A glutamate on a helix, reached by both antibody chains at once, is the most distinctive residue of this site on the N-terminal Ras-GEF domain-containing protein from guinea pig (Cavia porcellus). The binder is an antibody Fv.

The target sequence, which may be one domain of the protein: MFSCCFPKREGSGHKSWWREGVIRRLRADMLKELVDNLVPAHLRRDPFFVPAFLAIYRRFATTRQVLDLLFLRYQSFLPDSEEDEQNKSALSSILETWLLQYPGDFCQHPDMDNLKQIVAYAFLNLSDSDIILQACRLWAQ

The starting design: VH: QVQLVQSGAEVKKPGASVKVSCKAFGYIFMFRRIHWVRQAPGQGLEWVGWIDPFKGKTNYAQKFQGRVTMTRDTSISTAYMELSRLRSDDTAVYYCARKIKFTFGTDIWGQGTMVTVSS VL: DIQMTQSPSSVSASVGDRVTIACRASESVKTYLNWYQQRPGKAPQLLIYAADKLESGVPSRFSGSGSGTDFTLTINSLQPEDFATYYCQQSNKSPHTFGGGTKLEIK

Predicted starting complex, target first:
Amino acid sequence: MFSCCFPKREGSGHKSWWREGVIRRLRADMLKELVDNLVPAHLRRDPFFVPAFLAIYRRFATTRQVLDLLFLRYQSFLPDSEEDEQNKSALSSILETWLLQYPGDFCQHPDMDNLKQIVAYAFLNLSDSDIILQACRLWAQ
Amino acid sequence: QVQLVQSGAEVKKPGASVKVSCKAFGYIFMFRRIHWVRQAPGQGLEWVGWIDPFKGKTNYAQKFQGRVTMTRDTSISTAYMELSRLRSDDTAVYYCARKIKFTFGTDIWGQGTMVTVSS
Amino acid sequence: DIQMTQSPSSVSASVGDRVTIACRASESVKTYLNWYQQRPGKAPQLLIYAADKLESGVPSRFSGSGSGTDFTLTINSLQPEDFATYYCQQSNKSPHTFGGGTKLEIK
């Protein structure tokens, strides 16, 4: 998919780590593109993208990496924007589905860091959603 | 059940101020914005603004900017709207209403508070 | 401010009739359009949000449609309790302006 090659600069002695740096950058960019598509796919009612991503992403990313990218993309919302209300709605639905269908992604003892991250984000940004309640139920297990 | 209960009717003279209260029951007050809407006798509905109880942020219609102040007390789940420098054309029923999740429409309305401004 | 124009301003109809109320915005409000019912002496009640989404507990004889600038509320098989005034409201842009209302009178 991202097999598109940059023109490689010839630098003797630096080829292997330069190429490794480029490949790592391409993988990070691919993950970011997939994560950035979660909300738009949900809003356009794509029946495949979000379920498929949640089922398979662990093959190439950690839950922390996905959450970091998702919350960076939606780090703030305009207070009087219906479009941002729809983004919050989609984000809430995706996170609720994720917590419900893949609770093991958030119950990684001893830290529970992924669960803490969702609670902190939802408290600040999605307070009107059921995410806080769902996360608290998982925490109390 | 979920409801909004407003303070009682007020009679005021021009130039005075009025403060209407709106107490929330049956849901988490901090998680839902409160809109204020008024209706003059025999007239339509007019949007005044909203308050976000969690952060205290407000948004007022320009017509009321400088005369309206919306506040809240989260410890008693109560929103307030204060309107100053009252005029006779501020005579209206004032409603509070709760924002729907993820849209700015309103699903639960208070019973209304009649404010009469007369000399 | 976005102006919301409702038509007609009043309508008389019989029980069982189909009634259509129009709402026009002065600029696009996309789908961010709400409908309220207000019975005499009562607070407004939400019927429809986001142009076509029926609020919980609202009878299925009510429906909404439209996008952009032109919206309709339709009441199929009018009932005696539907005697009320109906308001549209846009929520796309502050101030969240209402239409002038449509008074439905039942003969």

Every structure here is computed, not measured, and so is every verdict on whether an edit helps, harms or leaves binding alone. Numbering runs sequentially along each chain, which makes that glutamate E82. Binder residues are marked heavy-chain or light-chain, and unmarked residues are the target's. Each trial edits the best design so far, called the parent.

## Trial 1: light-chain position 91

Would S to T at light-chain position 91 improve on the starting design?

Yes, it is a predicted improvement. The serine hydrogen-bonds to target E82, and the threonine does the same. Threonine adds a methyl group, which may fill a little space or steady the hydroxyl, though the unchanged contact does not itself explain the gain. The edit is carried forward.

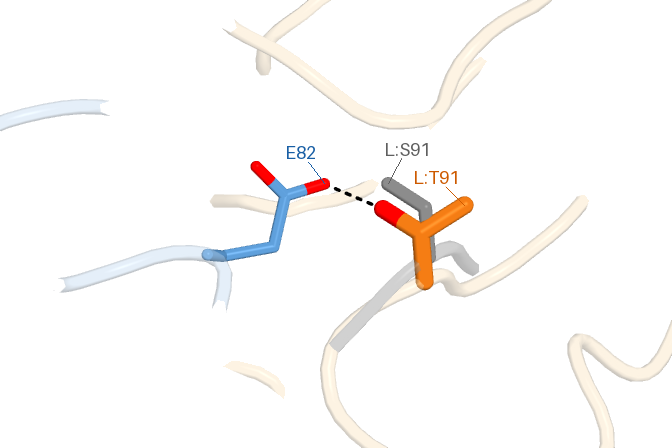
S to T at light-chain position 91, with the old side chain in gray, the new one in orange and target E82 in blue. Each close-up shows one of several predicted models, with close polar atoms joined by dashes; the text follows the consensus of the predictions, so the two can differ.

## Trial 2: light-chain position 32

Does Y to H at light-chain position 32 enhance binding?

No, it is predicted to reduce binding. The parent's tyrosine lies against target E82 and E83, while histidine reaches only E82. The smaller ring probably covers too little of this helix. The tyrosine stays.

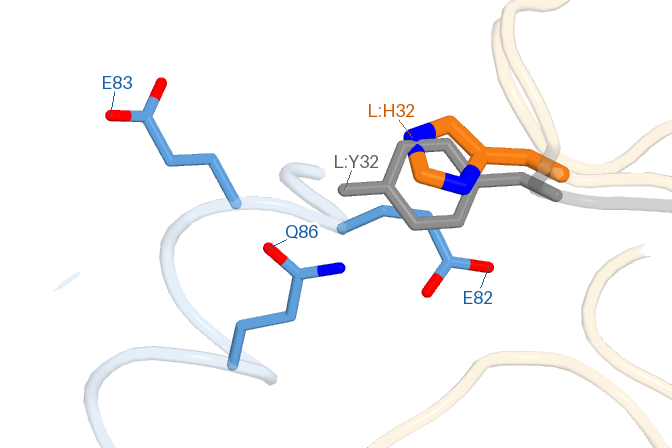
Y to H at light-chain position 32, beside target E82, E83 and Q86.

## Trial 3: heavy-chain position 31

What is F to R at heavy-chain position 31 likely to do to binding?

It is expected to enhance it. Phenylalanine only rests against target S127. Arginine keeps that contact and adds hydrogen bonds to the backbone of A122, F123, L126 and S127, where a helix gives way to a loop. Such places often expose carbonyl oxygens, which arginine can satisfy and a phenyl ring cannot, so this is the likely source of the gain. The arginine joins the parent.

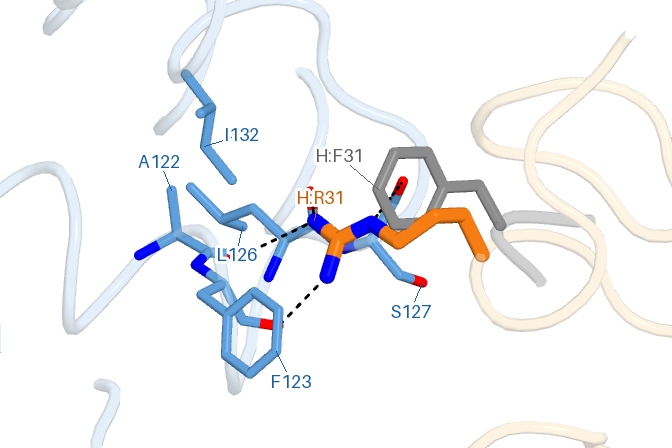
F to R at heavy-chain position 31, with target A122, F123, L126 and S127.

## Trial 4: heavy-chain position 99

What is the binding consequence of K to N at heavy-chain position 99?

Predicted binding is greatly reduced. The lysine forms salt bridges with target E85 and D128, tying a helix and a loop to one charge. Asparagine, shorter and neutral, makes no lasting contact. Heavy-chain R31 and R33 pick up salt bridges with D130 and E85 respectively, but these apparently cannot replace a charge held between the acids. The lysine is retained.

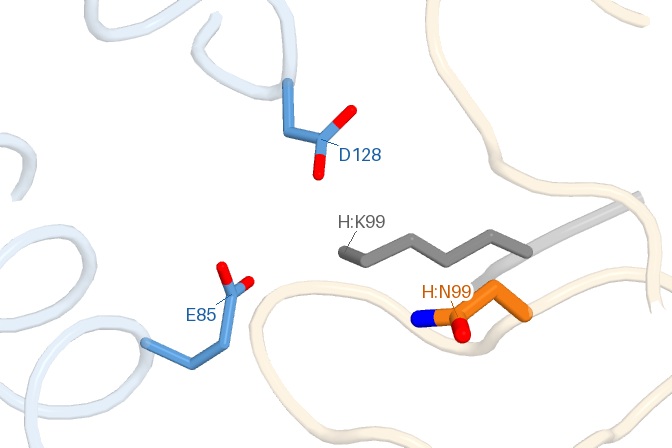
K to N at heavy-chain position 99, with target E85 and D128.

## Trial 5: heavy-chain position 31

Would a variant with R to S at heavy-chain position 31 be a step up from the parent?

No, it is a predicted setback. Serine only grazes target S127 and D128, and the arginine's hydrogen bonds to the target backbone disappear. Serine can donate a hydrogen bond, but it seems too short to deliver one here. The parent is unchanged.

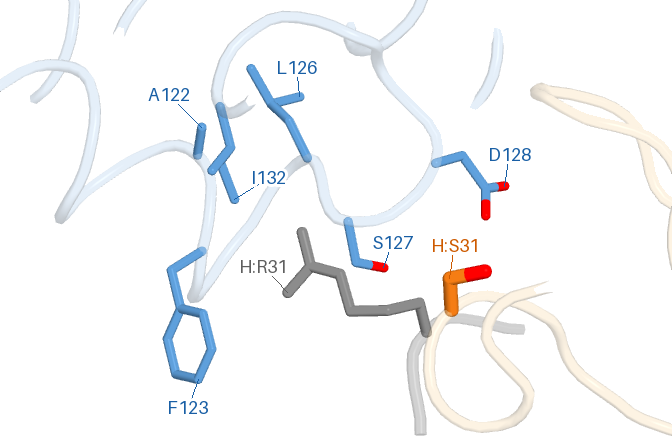
R to S at heavy-chain position 31, with target A122, F123, L126, S127 and D128.

## Trial 6: heavy-chain position 31

Does R to V at heavy-chain position 31 strengthen binding?

No, modelled binding weakens. Valine sits against target S127 and D128 but cannot make the arginine's hydrogen bonds. Elsewhere, heavy-chain K101 gains a hydrogen bond to the D128 backbone and light-chain Y32 gains one to Q86, while heavy-chain F102 loses its backbone bond to Q86. Phenylalanine, serine and valine all trail arginine, suggesting that this position needs both reach and hydrogen-bond donors. The arginine stays.

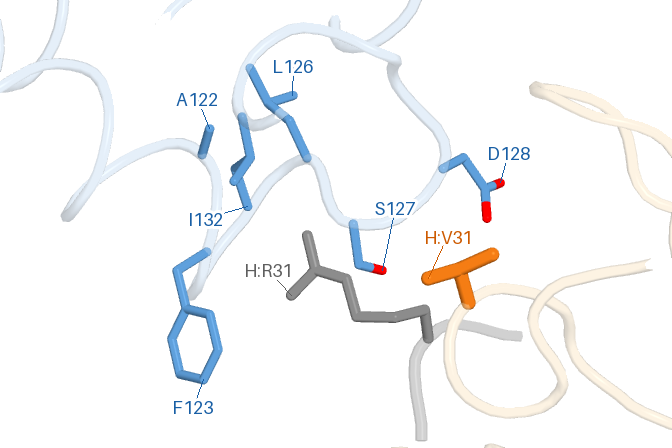
R to V at heavy-chain position 31, with target A122, F123, L126, S127 and D128.

## Trial 7: heavy-chain position 102

What is F to Y at heavy-chain position 102 likely to do?

It is expected to diminish binding sharply. The phenylalanine nestles among target K88, S89, D128 and S129, and its backbone hydrogen-bonds to Q86 and D128. Tyrosine gains a hydrogen bond to S92 but loses those backbone bonds and the S129 contact. Making room for the hydroxyl may shift the residue, so that the new bond costs more than it returns. The edit is dropped.

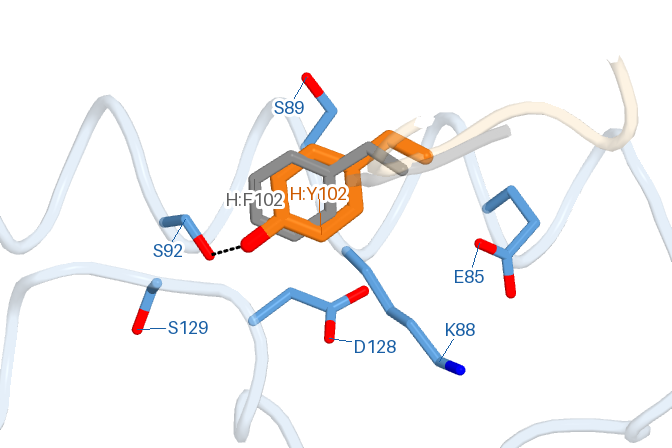
F to Y at heavy-chain position 102, among target K88, S89, S92, D128 and S129.

## Trial 8: light-chain positions 32 and 94

What follows from Y to I at light-chain position 32 together with S to G at light-chain position 94?

Predicted binding is much reduced. In the parent, the tyrosine covers target E82 and E83, and the serine just brushes D80. The variant cannot be placed reliably on the target, so its contacts are unknown. Losing the ring or loosening a loop with glycine could each hurt, and the trial cannot separate them. Neither edit is kept.

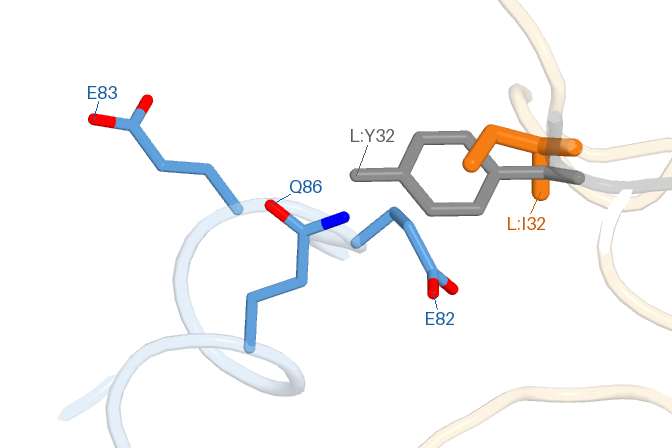
Y to I at light-chain position 32, with target E82, E83 and Q86.

## Trial 9: heavy-chain position 101 and light-chain position 32

Would K to T at heavy-chain position 101, with Y to H at light-chain position 32, improve on the parent?

No, it is a large predicted setback. Threonine keeps the lysine's contact with target D128 but loses its salt bridge to D130. Histidine again touches E82 and misses E83. The histidine alone caused a smaller setback in an earlier parent, which suggests that the lost charge adds to the damage, though the threonine is not tested alone. Both edits are dropped.

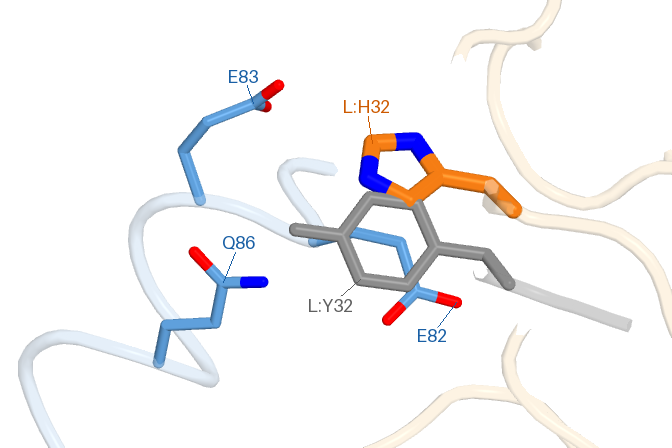
Y to H at light-chain position 32, with target E82, E83 and Q86.

## Trial 10: heavy-chain position 59

Does N to Y at heavy-chain position 59 enhance binding?

No, computed binding is about the same. Asparagine hydrogen-bonds to target D80, whereas tyrosine leans on P79 and D80. Heavy-chain W50 and K99 also gain packing, against D80 and E85 respectively. The added packing seems roughly to repay the lost hydrogen bond. The parent keeps its asparagine.

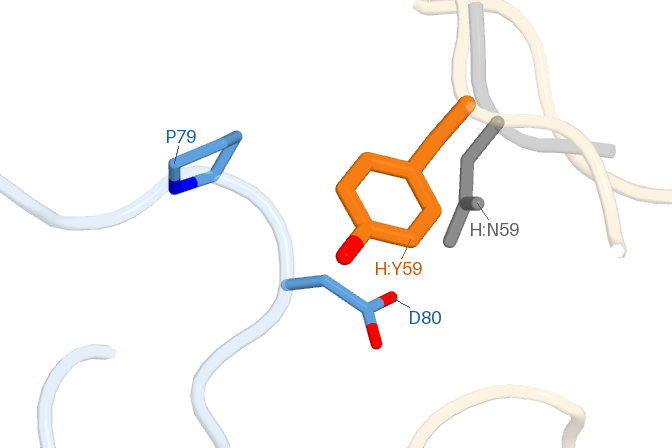
N to Y at heavy-chain position 59, beside target P79 and D80.

## Trial 11: heavy-chain position 100

What is I to H at heavy-chain position 100 likely to do to binding?

It is expected to diminish it greatly. Isoleucine hardly reaches target D128 and histidine holds no stable contact, so their own contacts do not explain the loss. The effect may be indirect. Despite some gains elsewhere, heavy-chain W50 loses its P79 contact and its hydrogen bond to D80, and heavy-chain K101 no longer rests on D128. The edit is not kept.

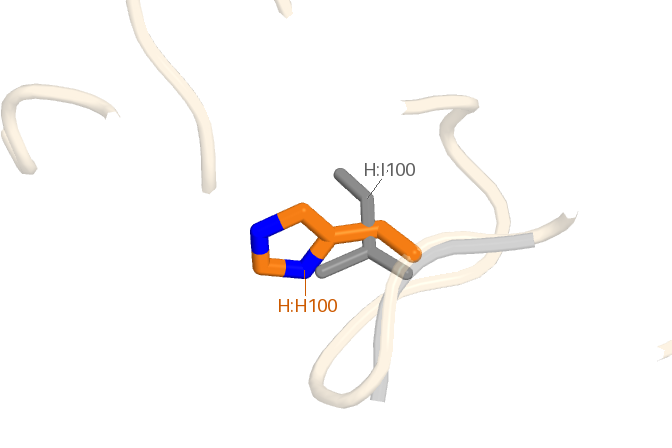
I to H at heavy-chain position 100, with the old binder laid onto the new pose and no target residue near enough to draw.

## Trial 12: heavy-chain position 104

How does binding fare with F to G at heavy-chain position 104?

It is predicted to fall steeply. The ring spans target D80, S81, E82 and E85. Glycine preserves the backbone hydrogen bond to E82 but none of that packing. Heavy-chain K99 also loses its salt bridge to E85, and heavy-chain F54 its contact with F123. Heavy-chain T103 settles against E82 and Q86, but probably cannot make up for the missing ring. The phenylalanine stays.

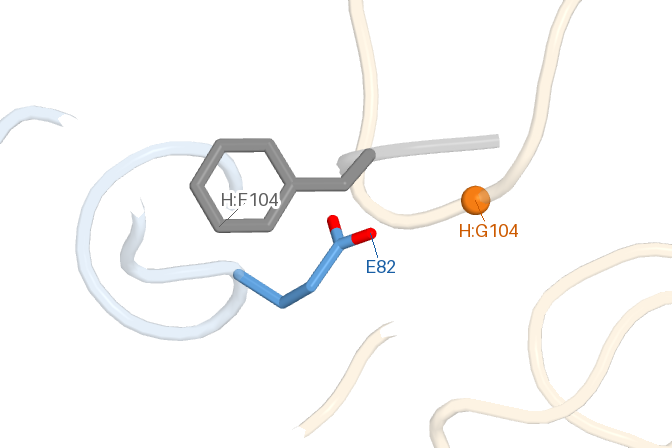
F to G at heavy-chain position 104 beside target E82, with the old binder laid onto the new pose.

## Trial 13: light-chain position 91

Would T to Y at light-chain position 91 be an improvement?

No, the prediction is a major setback. Threonine hydrogen-bonds to target E82, while the tyrosine variant yields no trustworthy complex to inspect. Serine and threonine both hold a hydroxyl close to the backbone, so a plausible reading is that tyrosine overshoots and crowds the interface. The threonine is retained.

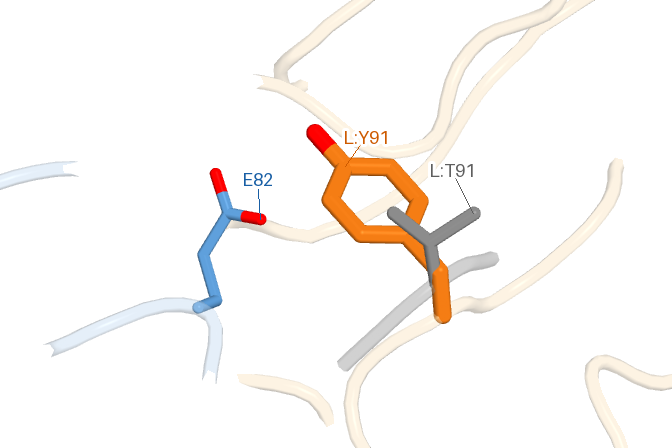
T to Y at light-chain position 91, with target E82.

## Trial 14: heavy-chain position 50

Does W to G at heavy-chain position 50 enhance binding?

No, it reduces predicted binding. Tryptophan lies against target P79 and hydrogen-bonds to D80, and glycine does neither. Heavy-chain R33 gains a salt bridge to D80 and is no longer near the like charge of K88, which may cushion the loss. The tryptophan stays.

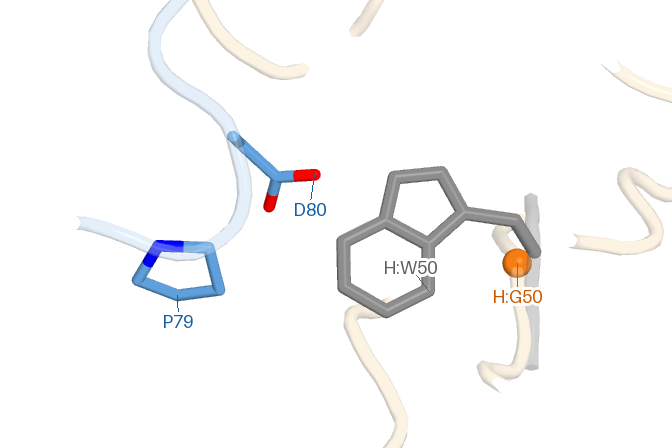
W to G at heavy-chain position 50, with target P79 and D80.

## Trial 15: heavy-chain position 100 and light-chain position 94

What are I to K at heavy-chain position 100 and S to T at light-chain position 94 likely to do together?

They are expected to enhance binding. The lysine, like the isoleucine, only skims target D128, while the threonine packs against D80, which the serine scarcely reached. Heavy-chain W50 also closes on D80 and heavy-chain R33 is no longer near K88, though heavy-chain F102 loses its backbone bond to Q86. Snugger packing around D80 could help, as could more positive charge near an acidic surface, but neither edit can be credited alone. Both are carried forward.

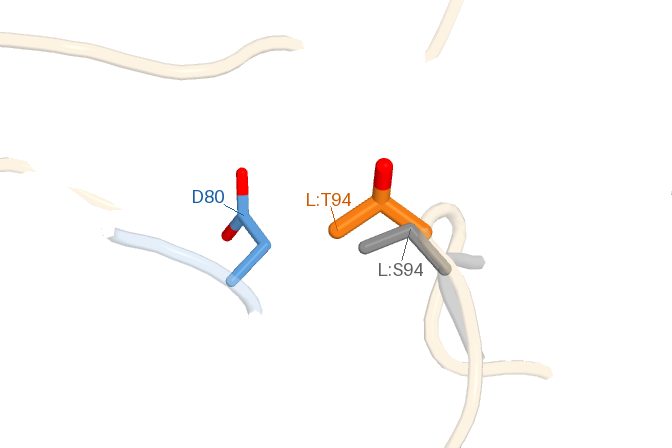
S to T at light-chain position 94, beside target D80.

## What this target wants

The best design overall is the variant from trial 15: VH: QVQLVQSGAEVKKPGASVKVSCKAFGYIFMRRRIHWVRQAPGQGLEWVGWIDPFKGKTNYAQKFQGRVTMTRDTSISTAYMELSRLRSDDTAVYYCARKKKFTFGTDIWGQGTMVTVSS VL: DIQMTQSPSSVSASVGDRVTIACRASESVKTYLNWYQQRPGKAPQLLIYAADKLESGVPSRFSGSGSGTDFTLTINSLQPEDFATYYCQQTNKTPHTFGGGTKLEIK

It carries F to R at position 31 and I to K at position 100 of the heavy chain, and S to T at positions 91 and 94 of the light chain. It is predicted to bind far better than the start, and its interface is modelled with confidence.

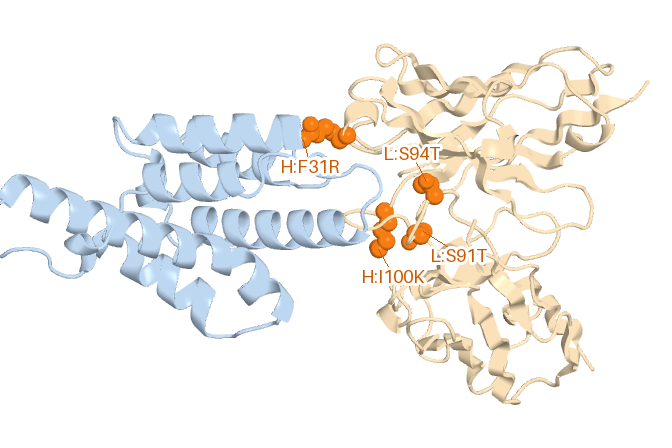
The whole final complex, with the target in pale blue, the binder in pale orange and side chains that differ from the start as orange spheres.

The predictions favor long, positive side chains on this acidic site: heavy-chain K99 between E85 and D128, heavy-chain K101 beside D130, and heavy-chain R31 donating hydrogen bonds to the backbone of F123, L126 and S127. They favor aromatic rings for packing: heavy-chain F104 across the stretch from D80 to E85, heavy-chain F102 between the K88 helix and the D128 loop, heavy-chain W50 on P79 and D80, and light-chain Y32 on E82 and E83. Facing E82, light-chain position 91 does best with a small hydroxyl-bearing side chain, threonine ahead of serine. Heavy-chain K100 and light-chain T94 are favored as a pair, and heavy-chain position 59 accepts asparagine or tyrosine.

The predictions argue against shrinking those rings or trading the long charged side chains for short neutral ones. They also argue against histidine at heavy-chain position 100, and against tyrosine at heavy-chain position 102 or light-chain position 91.